User: The target is the DprA winged helix domain-containing protein from Eubacteriales.

Target sequence: MDEELFRHLVFLEKDSGIDMEEFIKLGYFIRCNDTVYRTEKLEEELKEFIEVKKESLFAAIKELGSAKDINKVMELAGIQQFITFSILADELVREGRIVKDKENICLLK

Starting nanobody sequence: QLQLVESGGGLVQAGGSMRLSCAASRNIDRYVMGWHRQAPGKQRELVAKIFIGIPRYADSVKGRFTISRDNTKNTVYLQMNSLKVEDTAVYYCAARPAFETEEYWGQGTQVTVSS

Structure prediction before any mutation:
């Protein structure tokens, strides 16, 4: 799974070059009658992608001291898309490993 | 449980503008927020959606409609410009957690574009 596929899975877009039938072909969803369900493959690949990239982001924030310069943090973490950064930062906040100040800057806890 | 309440619909002349609002009962940061519409005798169709500030639009509204969000108010907007009679529909706000298929829907607001 790469960042582009990760972004397409956020939106479940049918008209962005990848649609639900492509996600089913990849084994990420199965269709039962008119209902589409997530597969274990999708859950495992999302978990692995998030875990690996989240630790890279945390290490980048730790090295720079904060995420004040988002572009530098993302470059150091190997994250190319802001949507990826935002999702991973929220995971770190939920885990209590970083906090956001009143200007939404991510800081070490 | 997420609740969505639409407002701002009504009657407008062709070529006119209108802004719809969708107030969410909870924080919407992790939701793909969207607007759909259903014209009489037609299926509900996507108009626009937004996650984190990244919008997507149906081709039929591109360049005329703008979706935006105000996270401090848990509110999503649809600015509709250069309205056409074909834009007449009930407009629904929708929310879907990122990566999930379950959606939450508002009750809808009528938009009528007269010639």
């Amino acid at each position: 799974m790469d960042e582009e596929l990760f972004r397409h899975l956020v939106f479940l877009e049918k008209d962005s070059g990848i649609d639900m039938e492509e996600f089913i072909k990849l084994g990420y969803f199965i269709r039962c009658n008119d209902t589409v369900y997530r597969t274990e493959k999708l859950e495992e690949e999302l978990k692995e992608f998030i875990e690996v990239k989240k630790e890279s982001l945390f290490a980048a924030i730790k090295e720079l001291g904060s995420a004040k310069d988002i572009n530098k943090v993302m470059e150091l973490a190997g994250i190319q898309q802001f949507i990826t950064f935002s999702i991973l930062a929220d995971e770190l906040v939920r885990e209590g490993r970083i906090v956001k100040d009143k200007e939404n800057i991510c800081l070490l806890k | 449980q997420l609740q969505l309440v639409e407002s701002g619909g009504g009657l407008v002349q062709a070529g006119g503008s209108m802004r719809l609002s969708c107030a969410a009962s909870r924080n919407i940061d992790r939701y793909v927020m969207g607007w759909h519409r259903q014209a009489p005798g037609k299926q509900r169709e996507l108009v626009a959606k937004i996650f984190i500030g990244i919008p997507r639009y149906a081709d039929s509204v591109k360049g005329r409609f703008t979706i935006s969000r105000d996270n401090t108010k848990n509110t999503v907007y649809l600015q509709m410009n250069s309205l056409k009679v074909e834009d007449t529909a009930v407009y629904y706000c929708a929310a879907r957690p990122a990566f999930e298929t379950e959606e939450y829907w508002g009750q809808g607001t009528q938009v009528t574009v007269s010639s």

Every structure and every effect on binding here is a computed prediction, not a measurement.

The binder's Phe51, in CDR2, lies against the target's Val10, Phe11, Ile83 and Ile87. Describe how the F51Y mutant binds compared with the starting design.

Model: It is predicted to bind about as well. Tyr51 keeps the target's Val10, Phe11 and Ile87 but loses Ile83, while the binder's Arg30 and Ile52 gain contact with the target's Arg94 and Ile87, respectively. The retained ring probably does much the same job. The starting design remains the current lead.

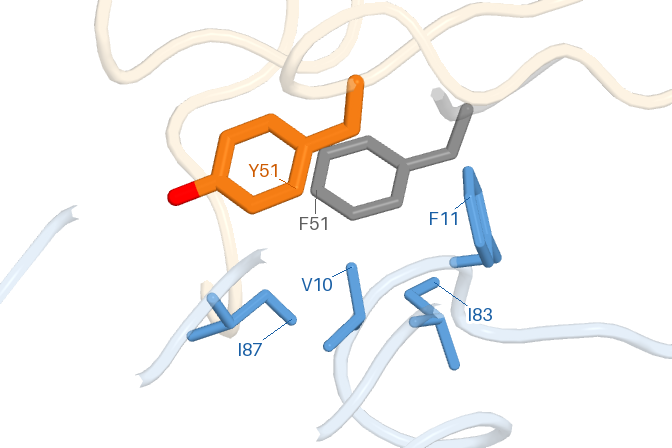
F51Y is shown with the old side chain in gray, the new one in orange, and the target's Val10, Phe11, Ile83 and Ile87 in blue. Each close-up shows one of several predicted models, with close polar atoms joined by dashes; only those that persist from model to model count as bonds in the text.

User: Does F51L, at that same hydrophobic patch, leave binding intact?

Model: No, it is predicted to impair binding severely, and the mutant cannot be placed reliably on the target. Since tyrosine is tolerated, the patch seems to need a broad aromatic ring that leucine cannot supply. Phe51 stays.

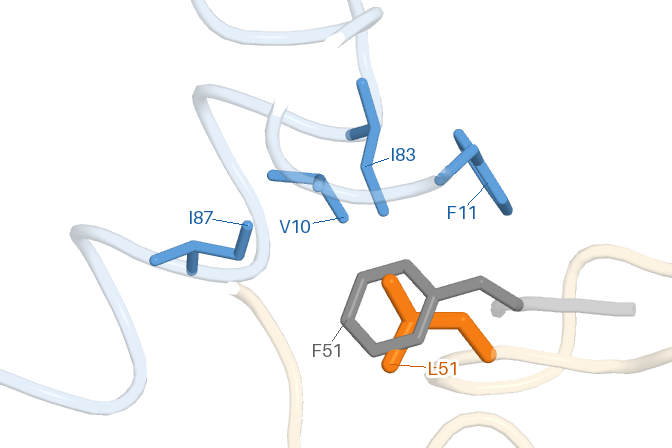
F51L is shown among the target's Val10, Phe11, Ile83 and Ile87.

User: Ala98, in the binder's CDR3, only grazes the target's Val10. Sort A98L into one of three bins: stronger binder, weaker binder, or no change.

Model: Stronger binder, by prediction. Leu98 rests against the target's Val10 and Ile87, and the binder's Thr101 gains a hydrogen bond to the target backbone at Val36. The longer side chain likely fills hydrophobic space that alanine leaves open. This mutant becomes the current lead.

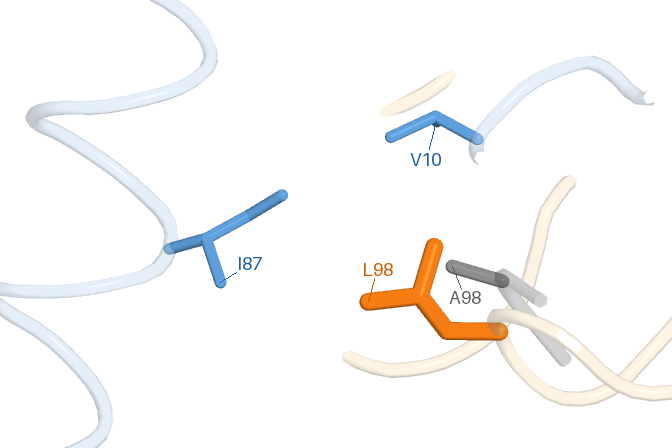
A98L is shown beside the target's Val10 and Ile87.

User: Next door, the binder's Phe99 nestles among the target's Phe6, Leu9, Val10 and Leu46. Would F99Y bind any differently from the current lead?

Model: Yes, far more weakly in the prediction, with no dependable bound arrangement. The added hydroxyl probably finds neither room nor a polar partner in this greasy pocket. Phe99 is kept.

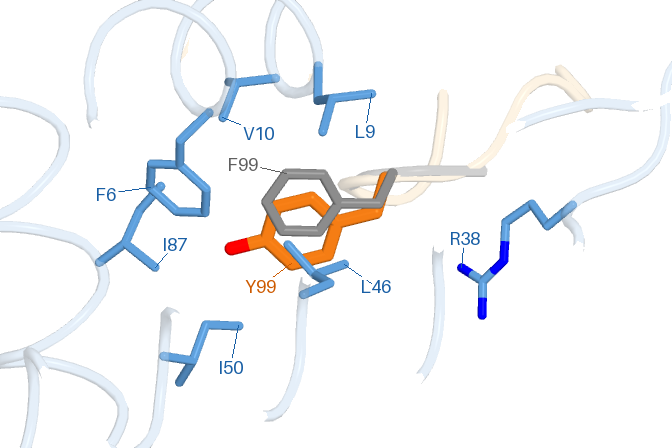
F99Y is shown with target residues including Phe6, Leu9, Val10 and Leu46.

User: In CDR3, Leu98 touches the target's Val10 and Ile87, while Thr101 meets the target's Phe29 and the backbone of Val36. With L98F/T101W, is binding tightened or loosened?

Model: Greatly loosened, by the look of the prediction, and the binder's placement is uncertain. The bulky rings may crowd the loop off the surface, though neither substitution can be blamed individually. Both are dropped.

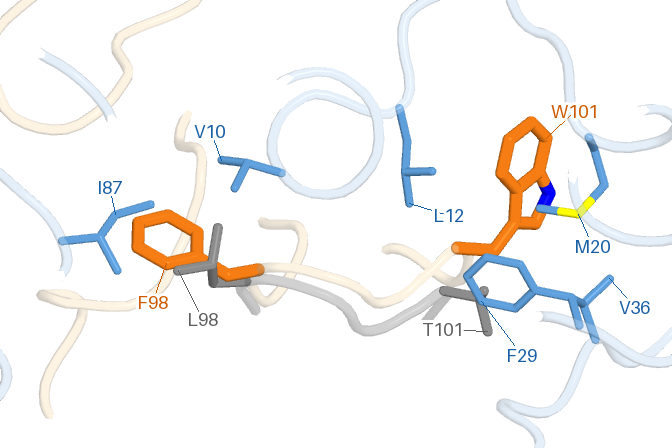
L98F/T101W is shown with target residues including Val10, Phe29, Val36 and Ile87.

User: Ile54, in CDR2, contacts the target's Phe11 and Ile83. Describe how the I54V mutant binds compared with the current lead.

Model: Its modelled binding is essentially the same. Val54 still reaches both target residues, so isoleucine's extra carbon appears dispensable. The current lead is unchanged.

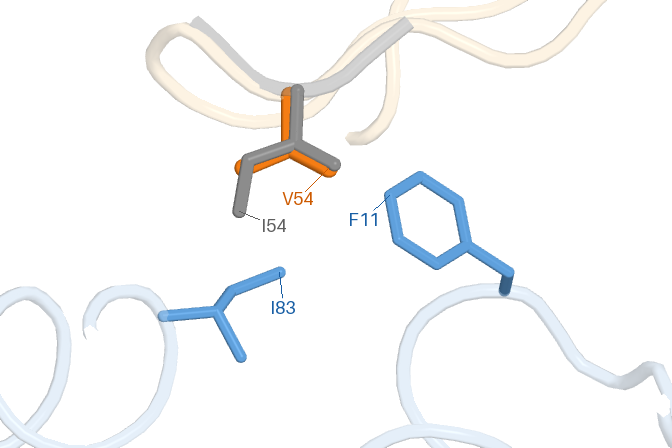
I54V is shown next to the target's Phe11 and Ile83.

User: Also in CDR2, Ile52 touches the target's Ser86. The binder's Arg56 forms salt bridges with the target's Glu13 and Asp15, leans on Phe11 and sits near the like-charged Arg7. Does I52L/R56E leave binding intact?

Model: Yes, predicted binding is essentially untouched. Leu52 contacts the target's Ser86, Ile87 and Asp90. Glu56 stays against the target's Phe11 and trades the old salt bridges for one with Arg7. Elsewhere, the binder's Arg30 pairs with the target's Asp90, and hydrophobic contacts shift or disappear. Gains and losses may cancel, and neither substitution is carried forward.

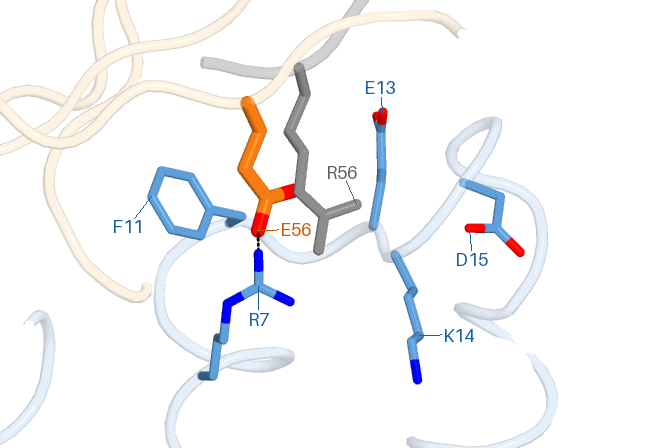
R56E is shown with target residues including Arg7, Phe11, Glu13 and Asp15.

User: Lys49, in CDR2, lies against the target's Phe11, hydrogen-bonds to its backbone and forms a salt bridge with Glu13. Is K49Y a stronger binder, a weaker binder, or no change?

Model: A much weaker binder, as computed, with no trustworthy docked position. A rigid, neutral ring probably cannot replace a flexible amine that serves both the backbone and a nearby acid. Lys49 stays.

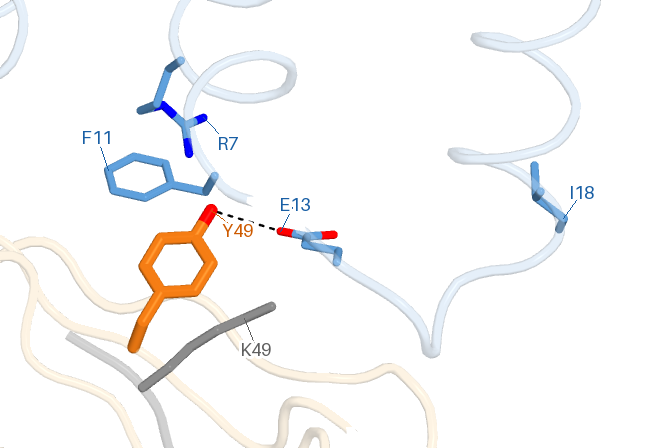
K49Y is shown with the target's Arg7, Phe11, Glu13 and Ile18.

User: Back at the binder's Ile52, which touches the target's Ser86, would I52N make any difference to binding?

Model: Yes, the mutant is expected to bind more strongly. Asn52 stays against the target's Ser86 and hydrogen-bonds to it and to Asp90, although the binder's Val32 loses touch with the target's Val10. An amide likely suits this polar stretch of helix better than a hydrocarbon does. I52N joins A98L in the current lead.

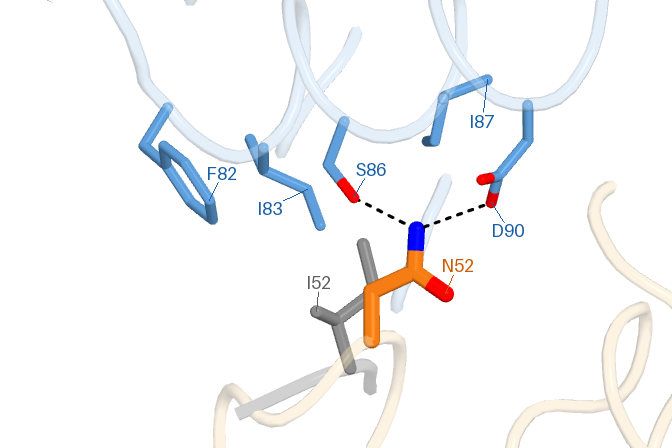
I52N is shown with target residues including Ser86, Ile87 and Asp90.

User: Val32, in CDR1, touches the target's Phe11, and Thr101, in CDR3, meets the target's Phe29 and Val36 backbone. Does V32I/T101S tighten or loosen binding?

Model: It loosens it sharply in the prediction. Ile32 keeps the target's Phe11, and Ser101 retains threonine's interactions while also resting against the target's Val36. The binder's Phe51 and Asn52 lose close packing with the target's Val10 and Ser86, respectively. These modest shifts do not explain so large a drop or show which substitution causes it. Neither is kept.

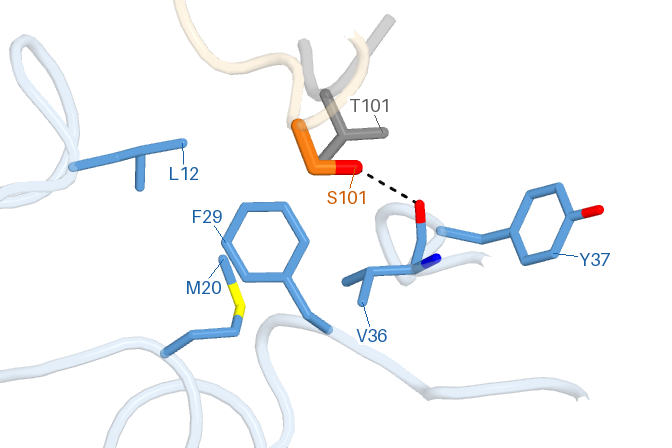
T101S is shown with target residues including Phe29, Val36 and Tyr37.

User: The binder's Leu98 sits against the target's Val10 and Ile87. How does the L98D mutant compare with the current lead?

Model: It is predicted to bind far more weakly, and no convincing complex emerges. Burying a carboxylate against hydrophobic side chains would mean shedding water with nothing in return, which is the likely cost. Leu98 remains.

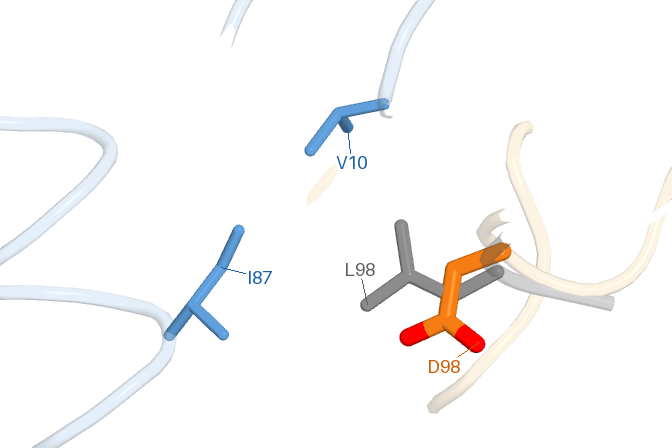
L98D is shown beside the target's Val10 and Ile87.

User: The binder's Asn52 hydrogen-bonds to the target's Ser86 and Asp90. Does N52L leave binding intact?

Model: No, it impairs modelled binding. Leu52 touches the target's Ser86 but makes neither hydrogen bond, and added contact between the binder's Glu100 and the target's Arg38 does not compensate. With both leucine and isoleucine trailing asparagine, polar bonding looks like the advantage here. Asn52 is retained.

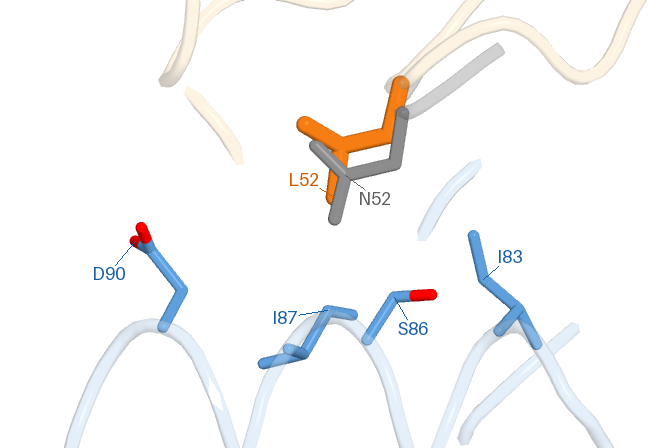
N52L is shown with the target's Ile83, Ser86, Ile87 and Asp90.

User: In CDR3, Arg96 hydrogen-bonds to the target backbone at Val10 and Phe11 and lies along Leu12, while the binder's Glu103 has no lasting target contact. Which bin does R96Y/E103Y fall into: stronger, weaker, or no change?

Model: Weaker, by a wide predicted margin, with no reliable binding geometry. Losing arginine's hold on the backbone is a plausible cause, but this pair cannot separate the substitutions. The current lead stands.

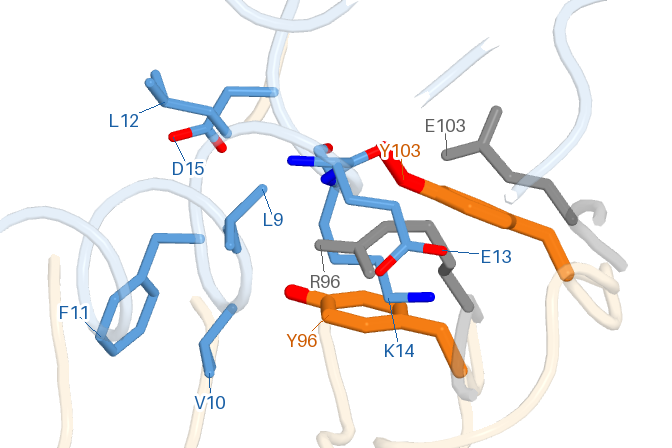
R96Y/E103Y is shown along the target segment from Leu9 to Asp15.

User: Would R96I alone, replacing that same backbone-bonding arginine, bind any differently from the current lead?

Model: Yes, far more weakly according to the prediction, again without a settled position on the target. Isoleucine's side chain cannot donate hydrogen bonds, which supports the inference that arginine's reach and polar tip matter where this target helix ends. Arg96 stays.

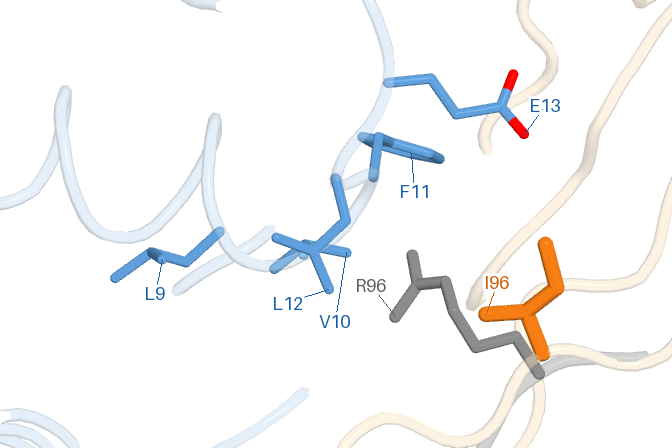
R96I is laid onto the earlier design's pose, beside the target segment from Leu9 to Glu13.

User: Glu102, in CDR3, makes no consistent contact with the target. With E102P, is binding tightened or loosened?

Model: Loosened a great deal, going by the prediction. Pro102 does not engage the target either, and the binder's Asn52 loses its packing against the target's Ser86. The contacts hardly explain the result; proline may bend CDR3 away from a useful shape. Glu102 is kept.

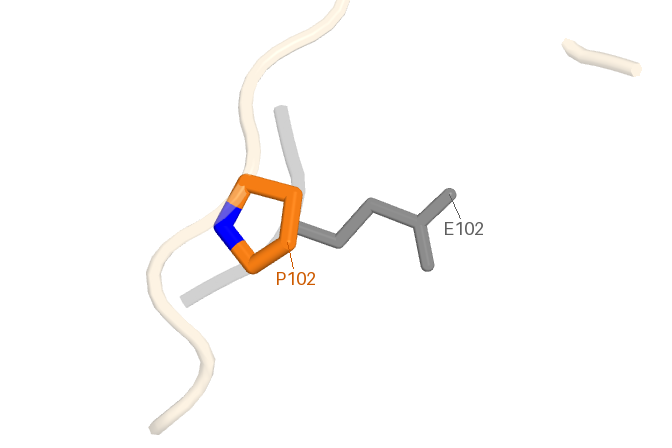
E102P is shown with no target residue close enough to be drawn.

User: The binder's Val32 rests against the target's Phe11. Describe how the V32W mutant binds relative to the current lead.

Model: It is expected to bind more weakly. Trp32 contacts the target's Val10 and Phe11 and hydrogen-bonds to the Val10 backbone. However, the binder's Phe51 loses both of those residues, and its Lys49 no longer lies against Phe11. The large indole seems to gain contacts by displacing its neighbours. Val32 remains.

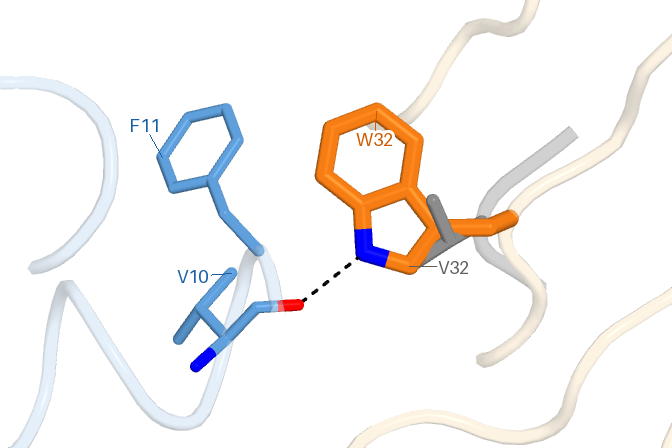
V32W is shown against the target's Val10 and Phe11.

User: The binder's Phe99 fills the target pocket of Phe6, Leu9, Val10 and Leu46, and its Thr101 meets the target's Phe29 and Val36 backbone. Does F99I/T101H leave binding intact?

Model: No, computed binding is badly impaired, and the complex is too uncertain to read contacts from. Isoleucine may underfill the pocket, or histidine may fit poorly near the target's Phe29, but their effects cannot be told apart. Neither is adopted.

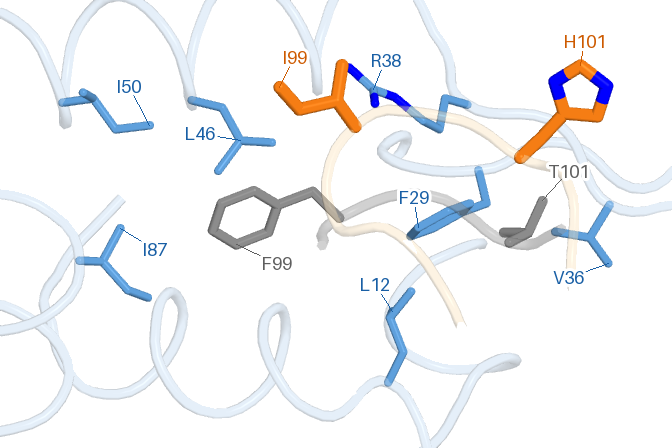
F99I/T101H is laid onto the earlier design's pose, with target residues including Phe29, Val36, Leu46 and Ile50.

User: The binder's Ile54 touches the target's Phe11 and Ile83, and its Thr101 has those same contacts with Phe29 and Val36. Sort I54V/T101I: stronger binder, weaker binder, or no change.

Model: Stronger binder, as predicted. Ile101 gives up the backbone hydrogen bond and lies across the target's strand residues Phe29, Val36 and Tyr37. Val54 keeps its partners and adds the target's Phe82. The binder's Glu100 gains packing with the target's Arg38, while Phe51 and Leu98 lose the target's Ile83 and Ile87, respectively. I54V alone is neutral in an earlier lead, so hydrophobic packing by Ile101 is the likelier cause, though it is not tested separately. Both substitutions enter the current lead.

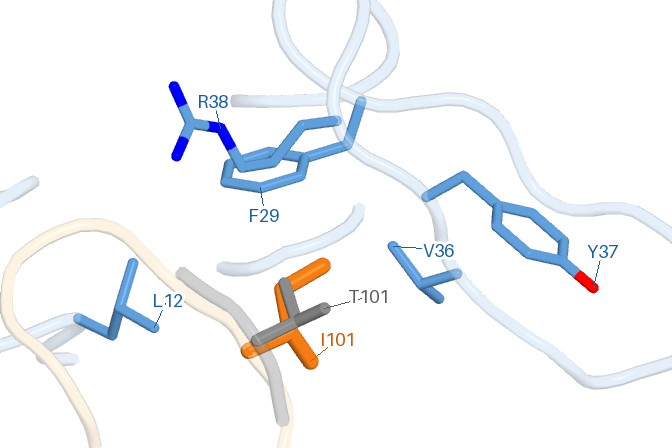
T101I is shown with target residues including Phe29, Val36, Tyr37 and Arg38.

User: Which design is best overall?

Model: The one carrying I52N/I54V/A98L/T101I, which is predicted to bind far better than the starting design.

Final sequence: QLQLVESGGGLVQAGGSMRLSCAASRNIDRYVMGWHRQAPGKQRELVAKIFNGVPRYADSVKGRFTISRDNTKNTVYLQMNSLKVEDTAVYYCAARPLFEIEEYWGQGTQVTVSS

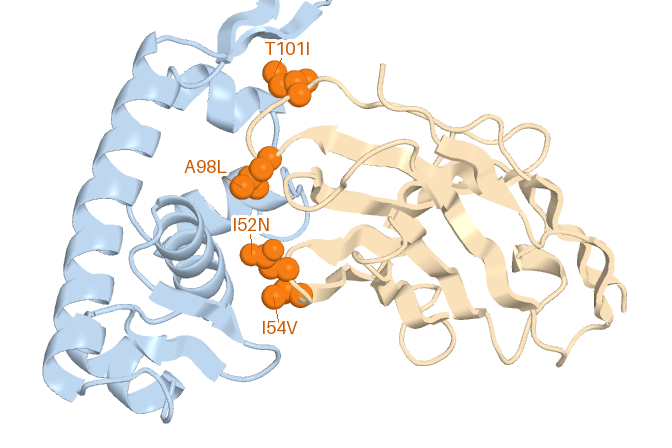
The whole final complex is shown with the target in pale blue, the binder in pale orange, and side chains that differ from the start as orange spheres.

User: What does this target want from a binder?

Model: The predictions favor well-fitted hydrophobic side chains around the target's Val10 and Phe11. On the binder, that means an aromatic ring at 51, leucine at 98, phenylalanine in the pocket at 99, a compact valine at 32, and valine or isoleucine at 54. Isoleucine at 101 appears to suit the target's strand surface.

They also favor specific polar partners: the binder's Lys49 and Arg96 for the target backbone at Phe11 and Val10, and its Asn52 for the target's Ser86 and Asp90. Salt bridges join the binder's Arg30 to the target's Glu91, Glu100 to the target's Arg38, and Arg56 to the target's Glu13 and Asp15, although reversing the charge at 56 is tolerated alongside I52L.

On the binder, the predictions argue against leucine at 51, a negative charge at 98, a hydroxyl on the ring at 99, tryptophan at 32, aliphatic side chains at 52, and swapping Lys49 or Arg96 for hydrophobic or aromatic residues. They also disfavor proline at 102, even though that position does not engage the target directly.